How do you hold on to a protein surface where oily rings lie right beside polar backbone? The rings invite a hydrophobic cover, but any polar group that gets covered gives up its water and needs a new partner. That is the problem posed by our target, a bacteriophage protein from Alphaproteobacteria, or possibly one domain of it.

Here is the target: MFGLGDVITDHNGKTYIFVRATAAIAQFDVITFDETHSGVVAPLSLSNDARGDRAAVAPFAFASGEYGWVQIYGACTMNVLASCAANVRLNTTGTAGSLDDDGTTGAMQVEGIFLTTARGGTNGSAAGILNWPIISVTL

And here is our starting minibinder, 65 residues long: QFDALEFFEKLIKSVKEDGMKISEEQVDFVAEMVLDSADDEDGDEFSEEELELLEELKEAVKENQ

Structure prediction before any mutation:
Amino acid sequence: MFGLGDVITDHNGKTYIFVRATAAIAQFDVITFDETHSGVVAPLSLSNDARGDRAAVAPFAFASGEYGWVQIYGACTMNVLASCAANVRLNTTGTAGSLDDDGTTGAMQVEGIFLTTARGGTNGSAAGILNWPIISVTL
Amino acid sequence: QFDALEFFEKLIKSVKEDGMKISEEQVDFVAEMVLDSADDEDGDEFSEEELELLEELKEAVKENQ
Repeated sequence: MFGLGDVITDHNGKTYIFVRATAAIAQFDVITFDETHSGVVAPLSLSNDARGDRAAVAPFAFASGEYGWVQIYGACTMNVLASCAANVRLNTTGTAGSLDDDGTTGAMQVEGIFLTTARGGTNGSAAGILNWPIISVTL
Repeated sequence: QFDALEFFEKLIKSVKEDGMKISEEQVDFVAEMVLDSADDEDGDEFSEEELELLEELKEAVKENQ
């Protein structure tokens, strides 16, 4: 089978990793995946196996059980909550697949991921940058 | 040097033999990434052999119900 966890870097310096979606993923959702490269939209919190899991951004939607590439490096477009600020640390939210900068207790810090353009007054996508993101600590 | 023929052959095998579920949108995306990885400054096109494999991949994806 084509290798889960295989990476491609394009001529624009963007790096993608091959994963399998275990549930539906929307375009621009932030996802998490573990050592099996099974991906889900990033939830507010994860069980005890989640610490050290990796994160990525889906440039295209997946149906449940579909394989495909998600972005782990370079400039991206990613889903965030309204008013999410640029150039600050981001955390998970109650809206699965969307990040924010609000530091909500019980959310997970996501390292290696930043917005480069602040989100306006509604939830949606914004320009960001990725550097091999990981799920870090519970806030 | 990236080998587009080997890449597409491996994907085709996974879809046909292993039943790997992958959308046509993902195939179009990876085809563009593979083309962007080519070191061909005179043209941005797949060879005839690469195009044949890409078409085979697209057909396999459609048939992998």

The binder's first helix lies against the target's Met1 and Phe2. A loop then runs along the target strand carrying Tyr67, and the second helix crosses the target's Ile8, Tyr16, Phe60 and Trp69 to reach His11.

Every swap is in the binder, and we compare each variant with the parent sequence, meaning the best design so far. All the structures and all the shifts in binding come from computation, with nothing measured at the bench.

## Variant 1: position 30

We begin in the second helix with Val30Ser, which gives a predicted loss. Valine rests against the target's Trp69, whereas serine hydrogen-bonds to it, and the binder's Ile22 also loses touch with that ring. The new bond probably does not repay the cost of burying a hydroxyl. We keep the starting sequence.

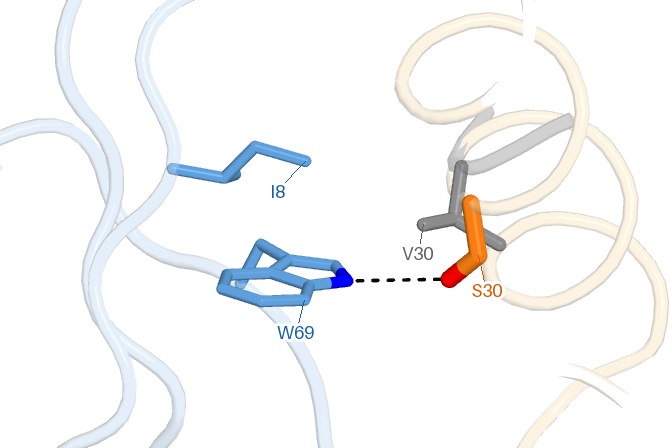
Val30Ser beside target Ile8 and Trp69, with the old side chain gray, the new one orange and target residues blue. These views use one predicted model apiece and draw its polar contacts as dashes; a bond that most other predictions lack is treated as absent in the text.

## Variant 2: position 11

Leu11Tyr, in the first helix, leaves predicted binding about the same. Tyrosine keeps leucine's contact with target Phe2 and adds a hydrogen bond to target Trp69. Meanwhile the binder's Gln26 trades its bond to the target backbone at Trp69 for one at Tyr67. These changes may simply cancel, and leucine stays.

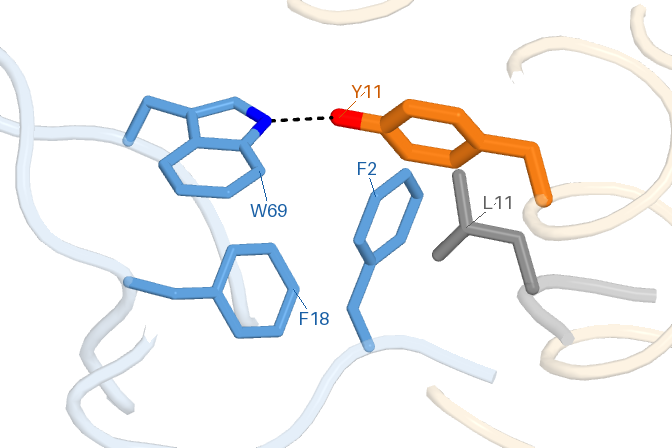
Leu11Tyr with target Phe2, Phe18 and Trp69.

## Variant 3: positions 36 and 38

Where the second helix runs into a loop, Asp36Asn+Ala38Val makes no appreciable difference to the prediction. Asparagine lies against target Asp10 and, like aspartate, bonds to target His11 through its backbone, which needs no particular side chain. Alanine and valine alike only graze that histidine. Neither swap is kept.

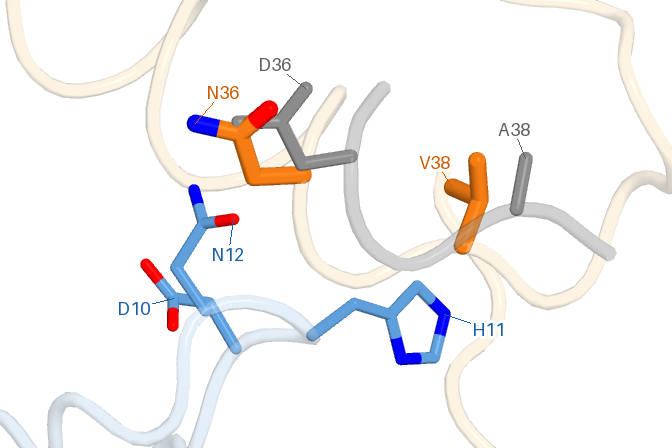
Asp36Asn+Ala38Val near target Asp10, His11 and Asn12.

## Variant 4: position 33

Met33Ile, in the second helix, brings a predicted gain. Methionine touches the target's Ile8 and Tyr16, and isoleucine holds both while also reaching target Asp10. A compact, branched side chain plausibly fits these strands better, with less flexibility to surrender on binding. This becomes the parent sequence.

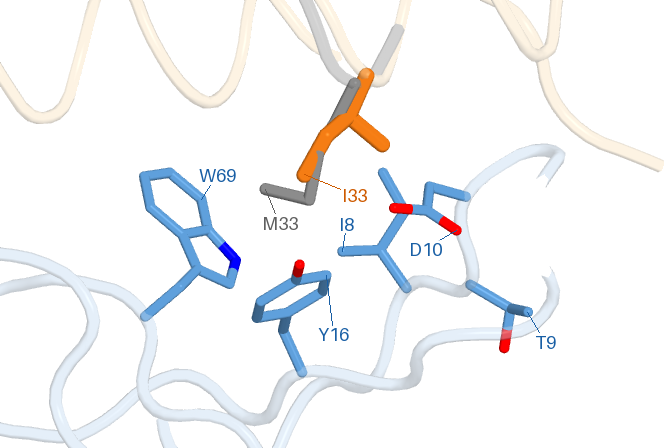
Met33Ile among target Ile8, Thr9, Asp10, Tyr16 and Trp69.

## Variant 5: positions 14 and 30

With a swap in each helix, Ser14Val+Val30Gln, we get a large predicted loss. The variant has no reliable modelled placement, so we can reason only from the old contacts. Valine lacks the hydroxyl that Ser14 offers to the backbone of target Phe2, and glutamine puts a long polar group where Val30 meets target Trp69. Either could be responsible, and we drop both.

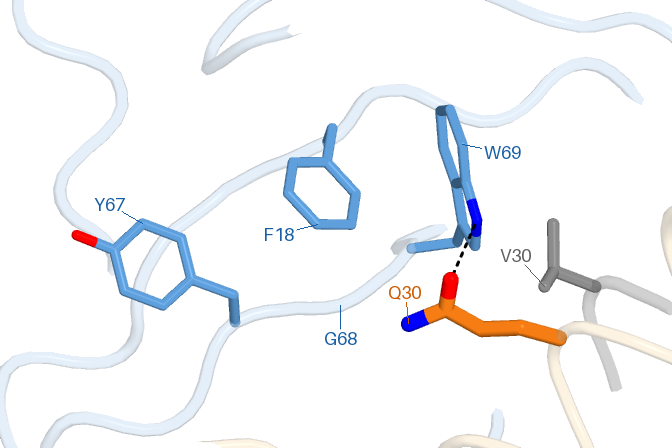
Val30Gln with target Phe18, Tyr67, Gly68 and Trp69.

## Variant 6: positions 10 and 36

Lys10Asp+Asp36Ser comes out level in predicted binding. In the first helix, binder position 10 leans on target Phe2 whichever charge it carries. Serine at 36 keeps the contact with target His11 and adds a hydrogen bond, perhaps little better than one to water. The parent sequence stands.

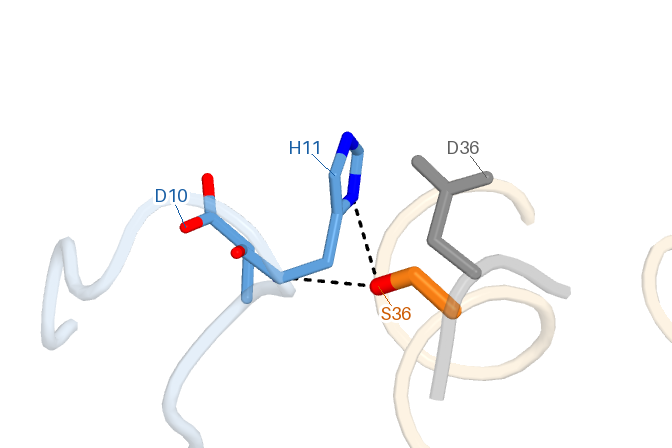
Asp36Ser beside target Asp10 and His11.

## Variant 7: positions 25 and 30

Next is Glu25Thr+Val30Gly, both in the second helix, and the result is a predicted gain. Threonine keeps glutamate's contact with target Phe60, while glycine gives up most of valine's contact with target Trp69. Nearby, the binder's Gln26 acquires hydrogen bonds to the target backbone at Phe60 and Ala61.

Why might glycine be acceptable where serine is not? Perhaps it lets the helix settle without burying a polar side chain. We cannot divide the credit between the swaps, and both enter the parent sequence.

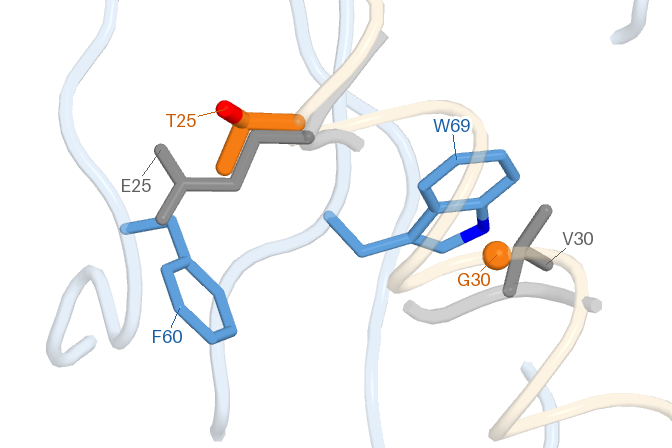
Glu25Thr+Val30Gly with target Phe60 and Trp69.

## Variant 8: positions 21 and 26

Lys21Phe+Gln26Arg, spanning the connecting loop and second helix, produces a large predicted loss. Position 21 keeps its backbone pairing with target Tyr67. Arginine forms a salt bridge with target Glu66, but of glutamine's bonds to the target backbone at Phe60, Ala61 and Trp69, it retains only the one to Ala61. That looks like a poor trade, although the phenylalanine may share the blame. We discard the pair.

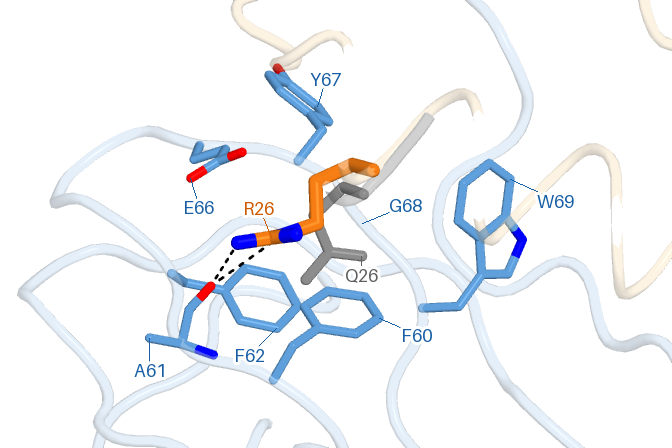
Gln26Arg among target Phe60, Ala61, Glu66 and Trp69.

## Variant 9: positions 29 and 33

For Phe29Asn+Ile33Val, on successive turns of the second helix, the predicted loss is large. Phenylalanine spans the target's Tyr16, Pro59, Phe60 and Trp69, while asparagine reaches only Phe60. Valine still meets target Ile8 and Tyr16 but falls short of Trp69. Together they probably leave this hydrophobic patch poorly covered, and neither goes forward.

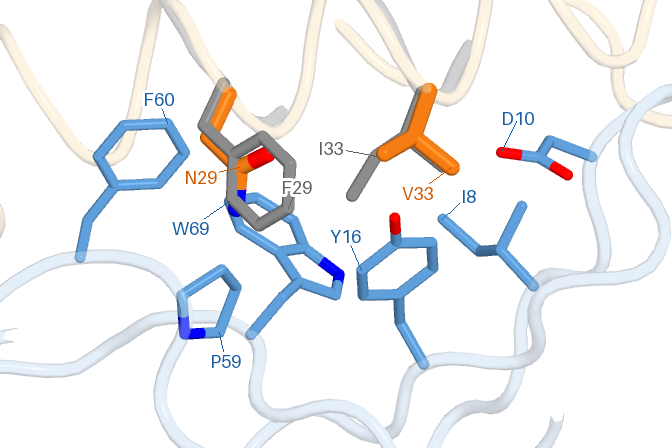
Phe29Asn+Ile33Val with target Ile8, Tyr16, Pro59, Phe60 and Trp69.

## Variant 10: positions 37 and 38

At the end of the second helix, Ser37Ala+Ala38Thr is predicted to be neutral. Serine and alanine both just brush the target from Ile8 to His11. Position 38 loses its backbone bond to target His11, which suggests that this bond contributes little. We stay with the parent sequence.

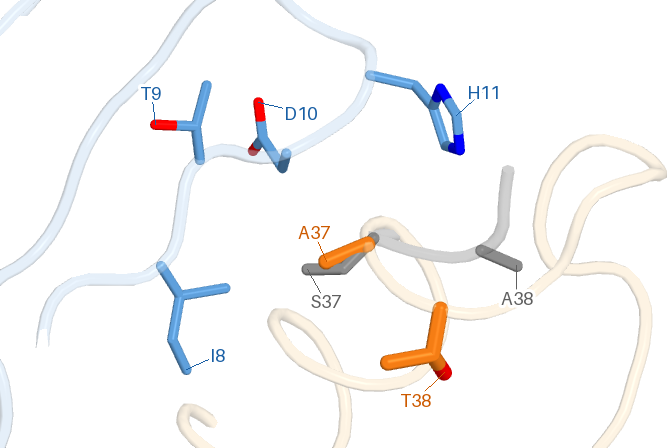
Ser37Ala+Ala38Thr near target Ile8, Thr9, Asp10 and His11.

## Variant 11: positions 29 and 33

Phe29Tyr+Ile33Gly leads to a large predicted loss. Tyrosine hydrogen-bonds to target Tyr16 but loses phenylalanine's contact with target Trp69. Glycine gives up isoleucine's packing against target Ile8, Tyr16 and Trp69, and may also loosen the helix. The binder's Gln26 loses some of its bonds too. With both swaps present, we cannot judge tyrosine alone. Both are set aside.

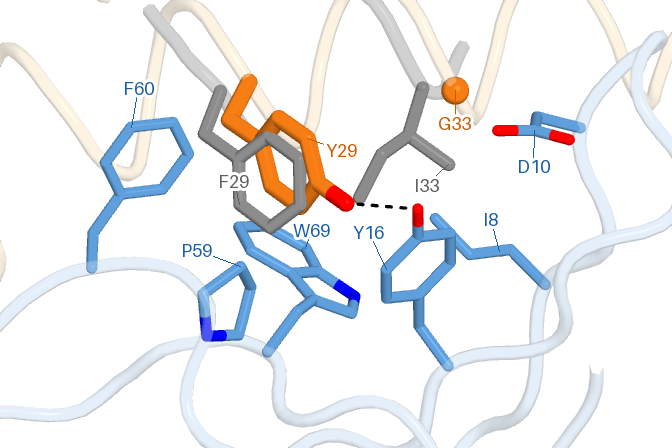
Phe29Tyr+Ile33Gly with target Ile8, Tyr16, Pro59, Phe60 and Trp69.

## Variant 12: position 33

Ile33Met restores the starting residue, at a predicted loss. Both side chains touch target Ile8, Tyr16 and Trp69, but with methionine the binder's Gln26 loses its bonds to the target backbone at Phe60 and Ala61. Side-chain shape here may therefore influence how the whole helix sits. Isoleucine, now preferred in two backgrounds, remains.

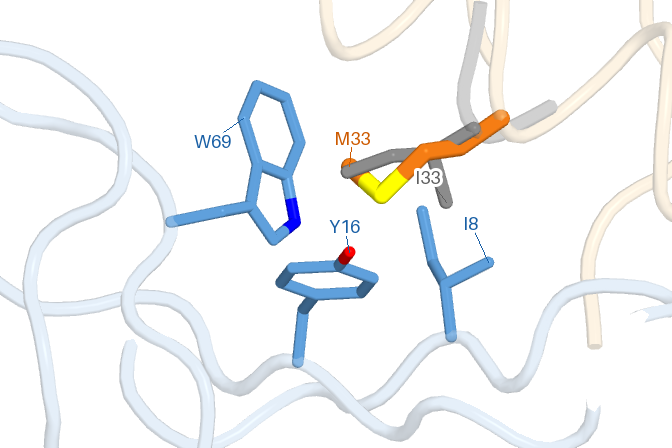
Ile33Met against target Ile8, Tyr16 and Trp69.

## Variant 13: positions 11 and 26

Now take Leu11Ile+Gln26Asn, which shows a large predicted loss. Isoleucine meets target Phe2 just as leucine does. Asparagine keeps the bond to the target backbone at Ala61 but loses those at Phe60 and Trp69. Its amide sits on a chain one carbon shorter, so reach is a likely explanation, though that swap is not isolated. The parent sequence is unchanged.

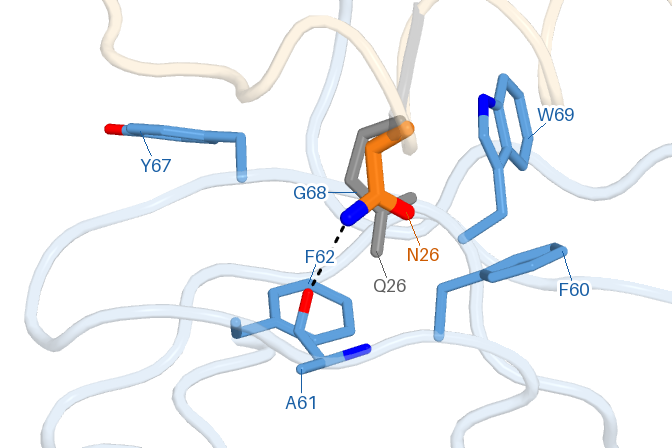
Gln26Asn among target Phe60, Ala61, Phe62, Gly68 and Trp69.

## Variant 14: position 40

In the loop after the second helix, Asp40Ser has essentially no predicted effect. Neither residue makes lasting contact with the target, so this charge appears to matter little to the interface. Aspartate stays.

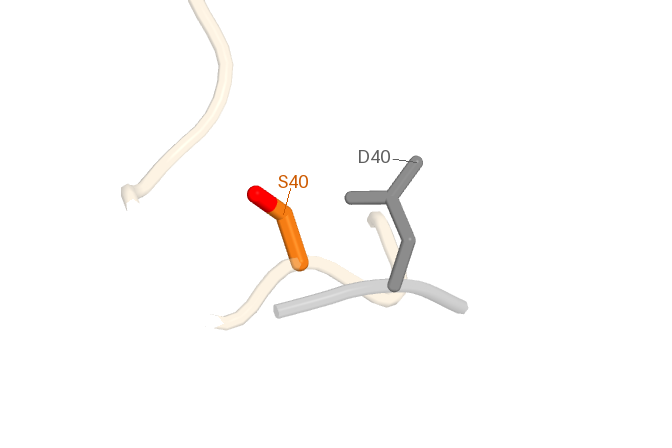
Asp40Ser, with the old binder laid onto the new pose and no target residue close enough to draw.

## Variant 15: positions 10 and 34

Lys10Asp+Val34Ala, one swap in each helix, yields a predicted gain. The direct contacts do not explain it: binder position 10 still touches target Phe2, and position 34 has no stable target contact before or after. Elsewhere, binder Phe7 gains contact with target Ile8, binder Leu11 with target Trp69, and binder Asp36 with target Asp10.

Since Lys10Asp was part of a neutral pair earlier, we might suspect that alanine lets the helices repack, but no variant tests it alone. Both swaps join the parent sequence.

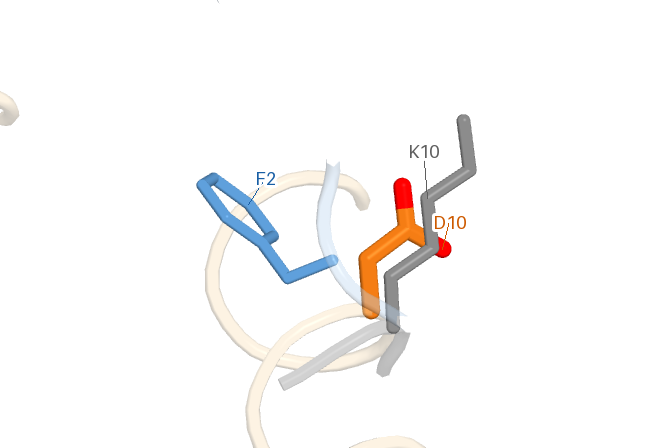
Lys10Asp beside target Phe2.

## Variant 16: position 29

With Phe29Arg we see a large predicted loss. Arginine hydrogen-bonds to target Tyr16 and still lies against it and target Phe60, but phenylalanine's contacts with target Pro59 and Trp69 disappear. Here the effect belongs to a single swap, and a flexible, charged chain seems a poor substitute for a ring among these hydrophobic residues. We keep phenylalanine.

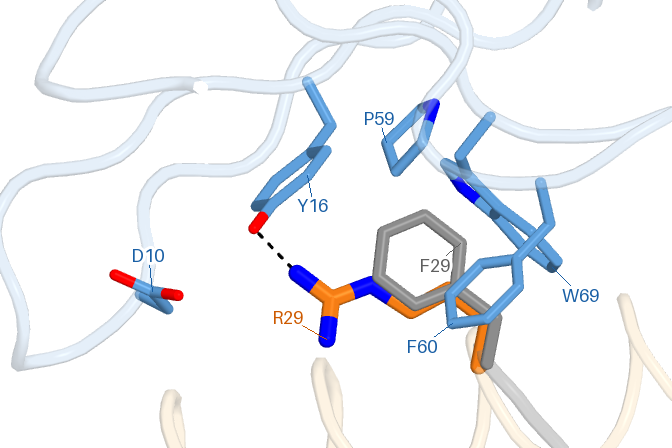
Phe29Arg with target Asp10, Tyr16, Pro59, Phe60 and Trp69.

## Variant 17: positions 36 and 37

Under Asp36Ser+Ser37Ala, predicted binding holds steady. Serine at 36 removes a negative charge close to target Asp10 and bonds with target His11, but loses aspartate's bond to target Asn12. Alanine at 37 gives up contacts with target Asp10 and His11. Relief of repulsion may offset what is lost, and we adopt neither swap.

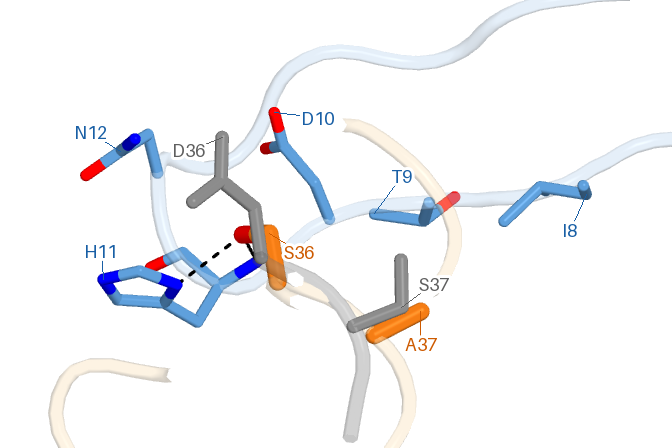
Asp36Ser+Ser37Ala near target Ile8, Thr9, Asp10, His11 and Asn12.

## Variant 18: position 7

Back in the first helix, Phe7Ile results in a predicted loss. Phenylalanine bridges the target's Phe2, Ile8 and Trp69, whereas isoleucine reaches only Phe2. The binder's Leu11 and Ile22 also come away from that tryptophan. Being hydrophobic is apparently not enough without the ring's reach, and phenylalanine stays.

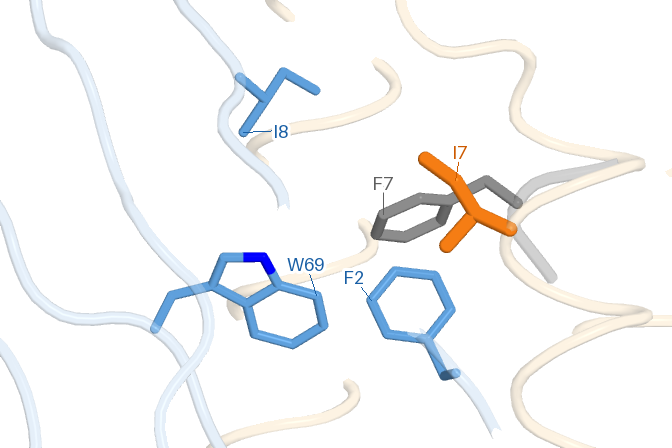
Phe7Ile with target Phe2, Ile8 and Trp69.

## Variant 19: positions 22 and 41

Two loop swaps, Ile22Met+Glu41Gln, leave the prediction about where it is. Methionine covers target Tyr67 and Trp69 as isoleucine does, suggesting some freedom of hydrophobic shape. Position 41 has no persistent contact in either form. We retain the parent sequence.

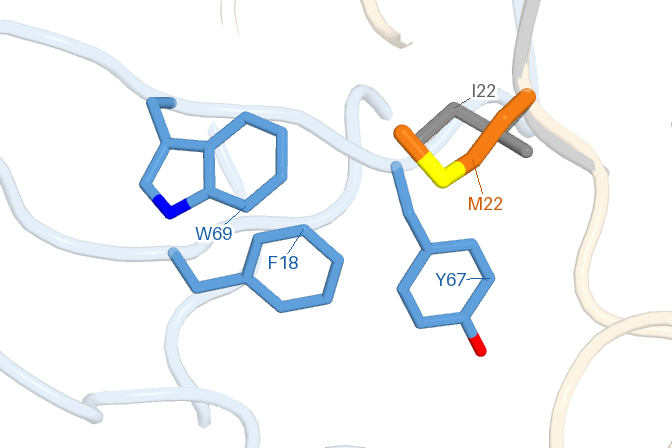
Ile22Met beside target Phe18, Tyr67 and Trp69.

## What this target wants

The best design carries Lys10Asp+Glu25Thr+Val30Gly+Met33Ile+Val34Ala, a large predicted gain over the start, and its interface is modelled with confidence.

Here is its sequence: QFDALEFFEDLIKSVKEDGMKISETQVDFGAEIALDSADDEDGDEFSEEELELLEELKEAVKENQ

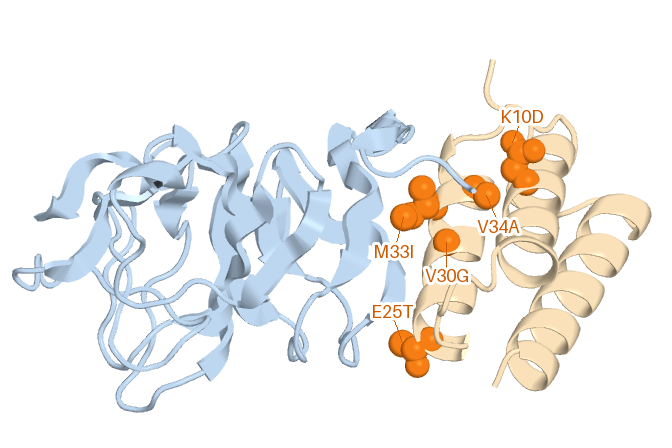
The whole final complex, with the target pale blue, the binder pale orange and side chains that differ from the start as orange spheres.

So, back to our rings and backbone. The predictions favor a well-fitted hydrophobic cover over the target's Phe2, Ile8, Tyr16, Phe60 and Trp69. In the binder, that means phenylalanine at 7 and 29 and isoleucine at 33, each supported by a single swap.

For the target's backbone, they favor glutamine at binder position 26, long enough to bond at Phe60, Ala61 and Trp69, though that evidence comes from paired swaps. The best design also keeps binder Ser14 bonded to the backbone of target Phe2, and the backbone of binder Lys21 paired with target Tyr67.

Small residues at binder positions 30 and 34 are favored in the company of their partner swaps. Binder positions 11 and 22 accept the alternatives tyrosine and methionine, respectively, and the swaps tried from 36 to 41 make little predicted difference.

The predictions argue against shrinking the central hydrophobic side chains, or putting polar or charged ones at binder positions 29 and 30. On this surface, an added hydrogen bond or salt bridge is not expected to make up for lost packing or lost bonds to the target's backbone.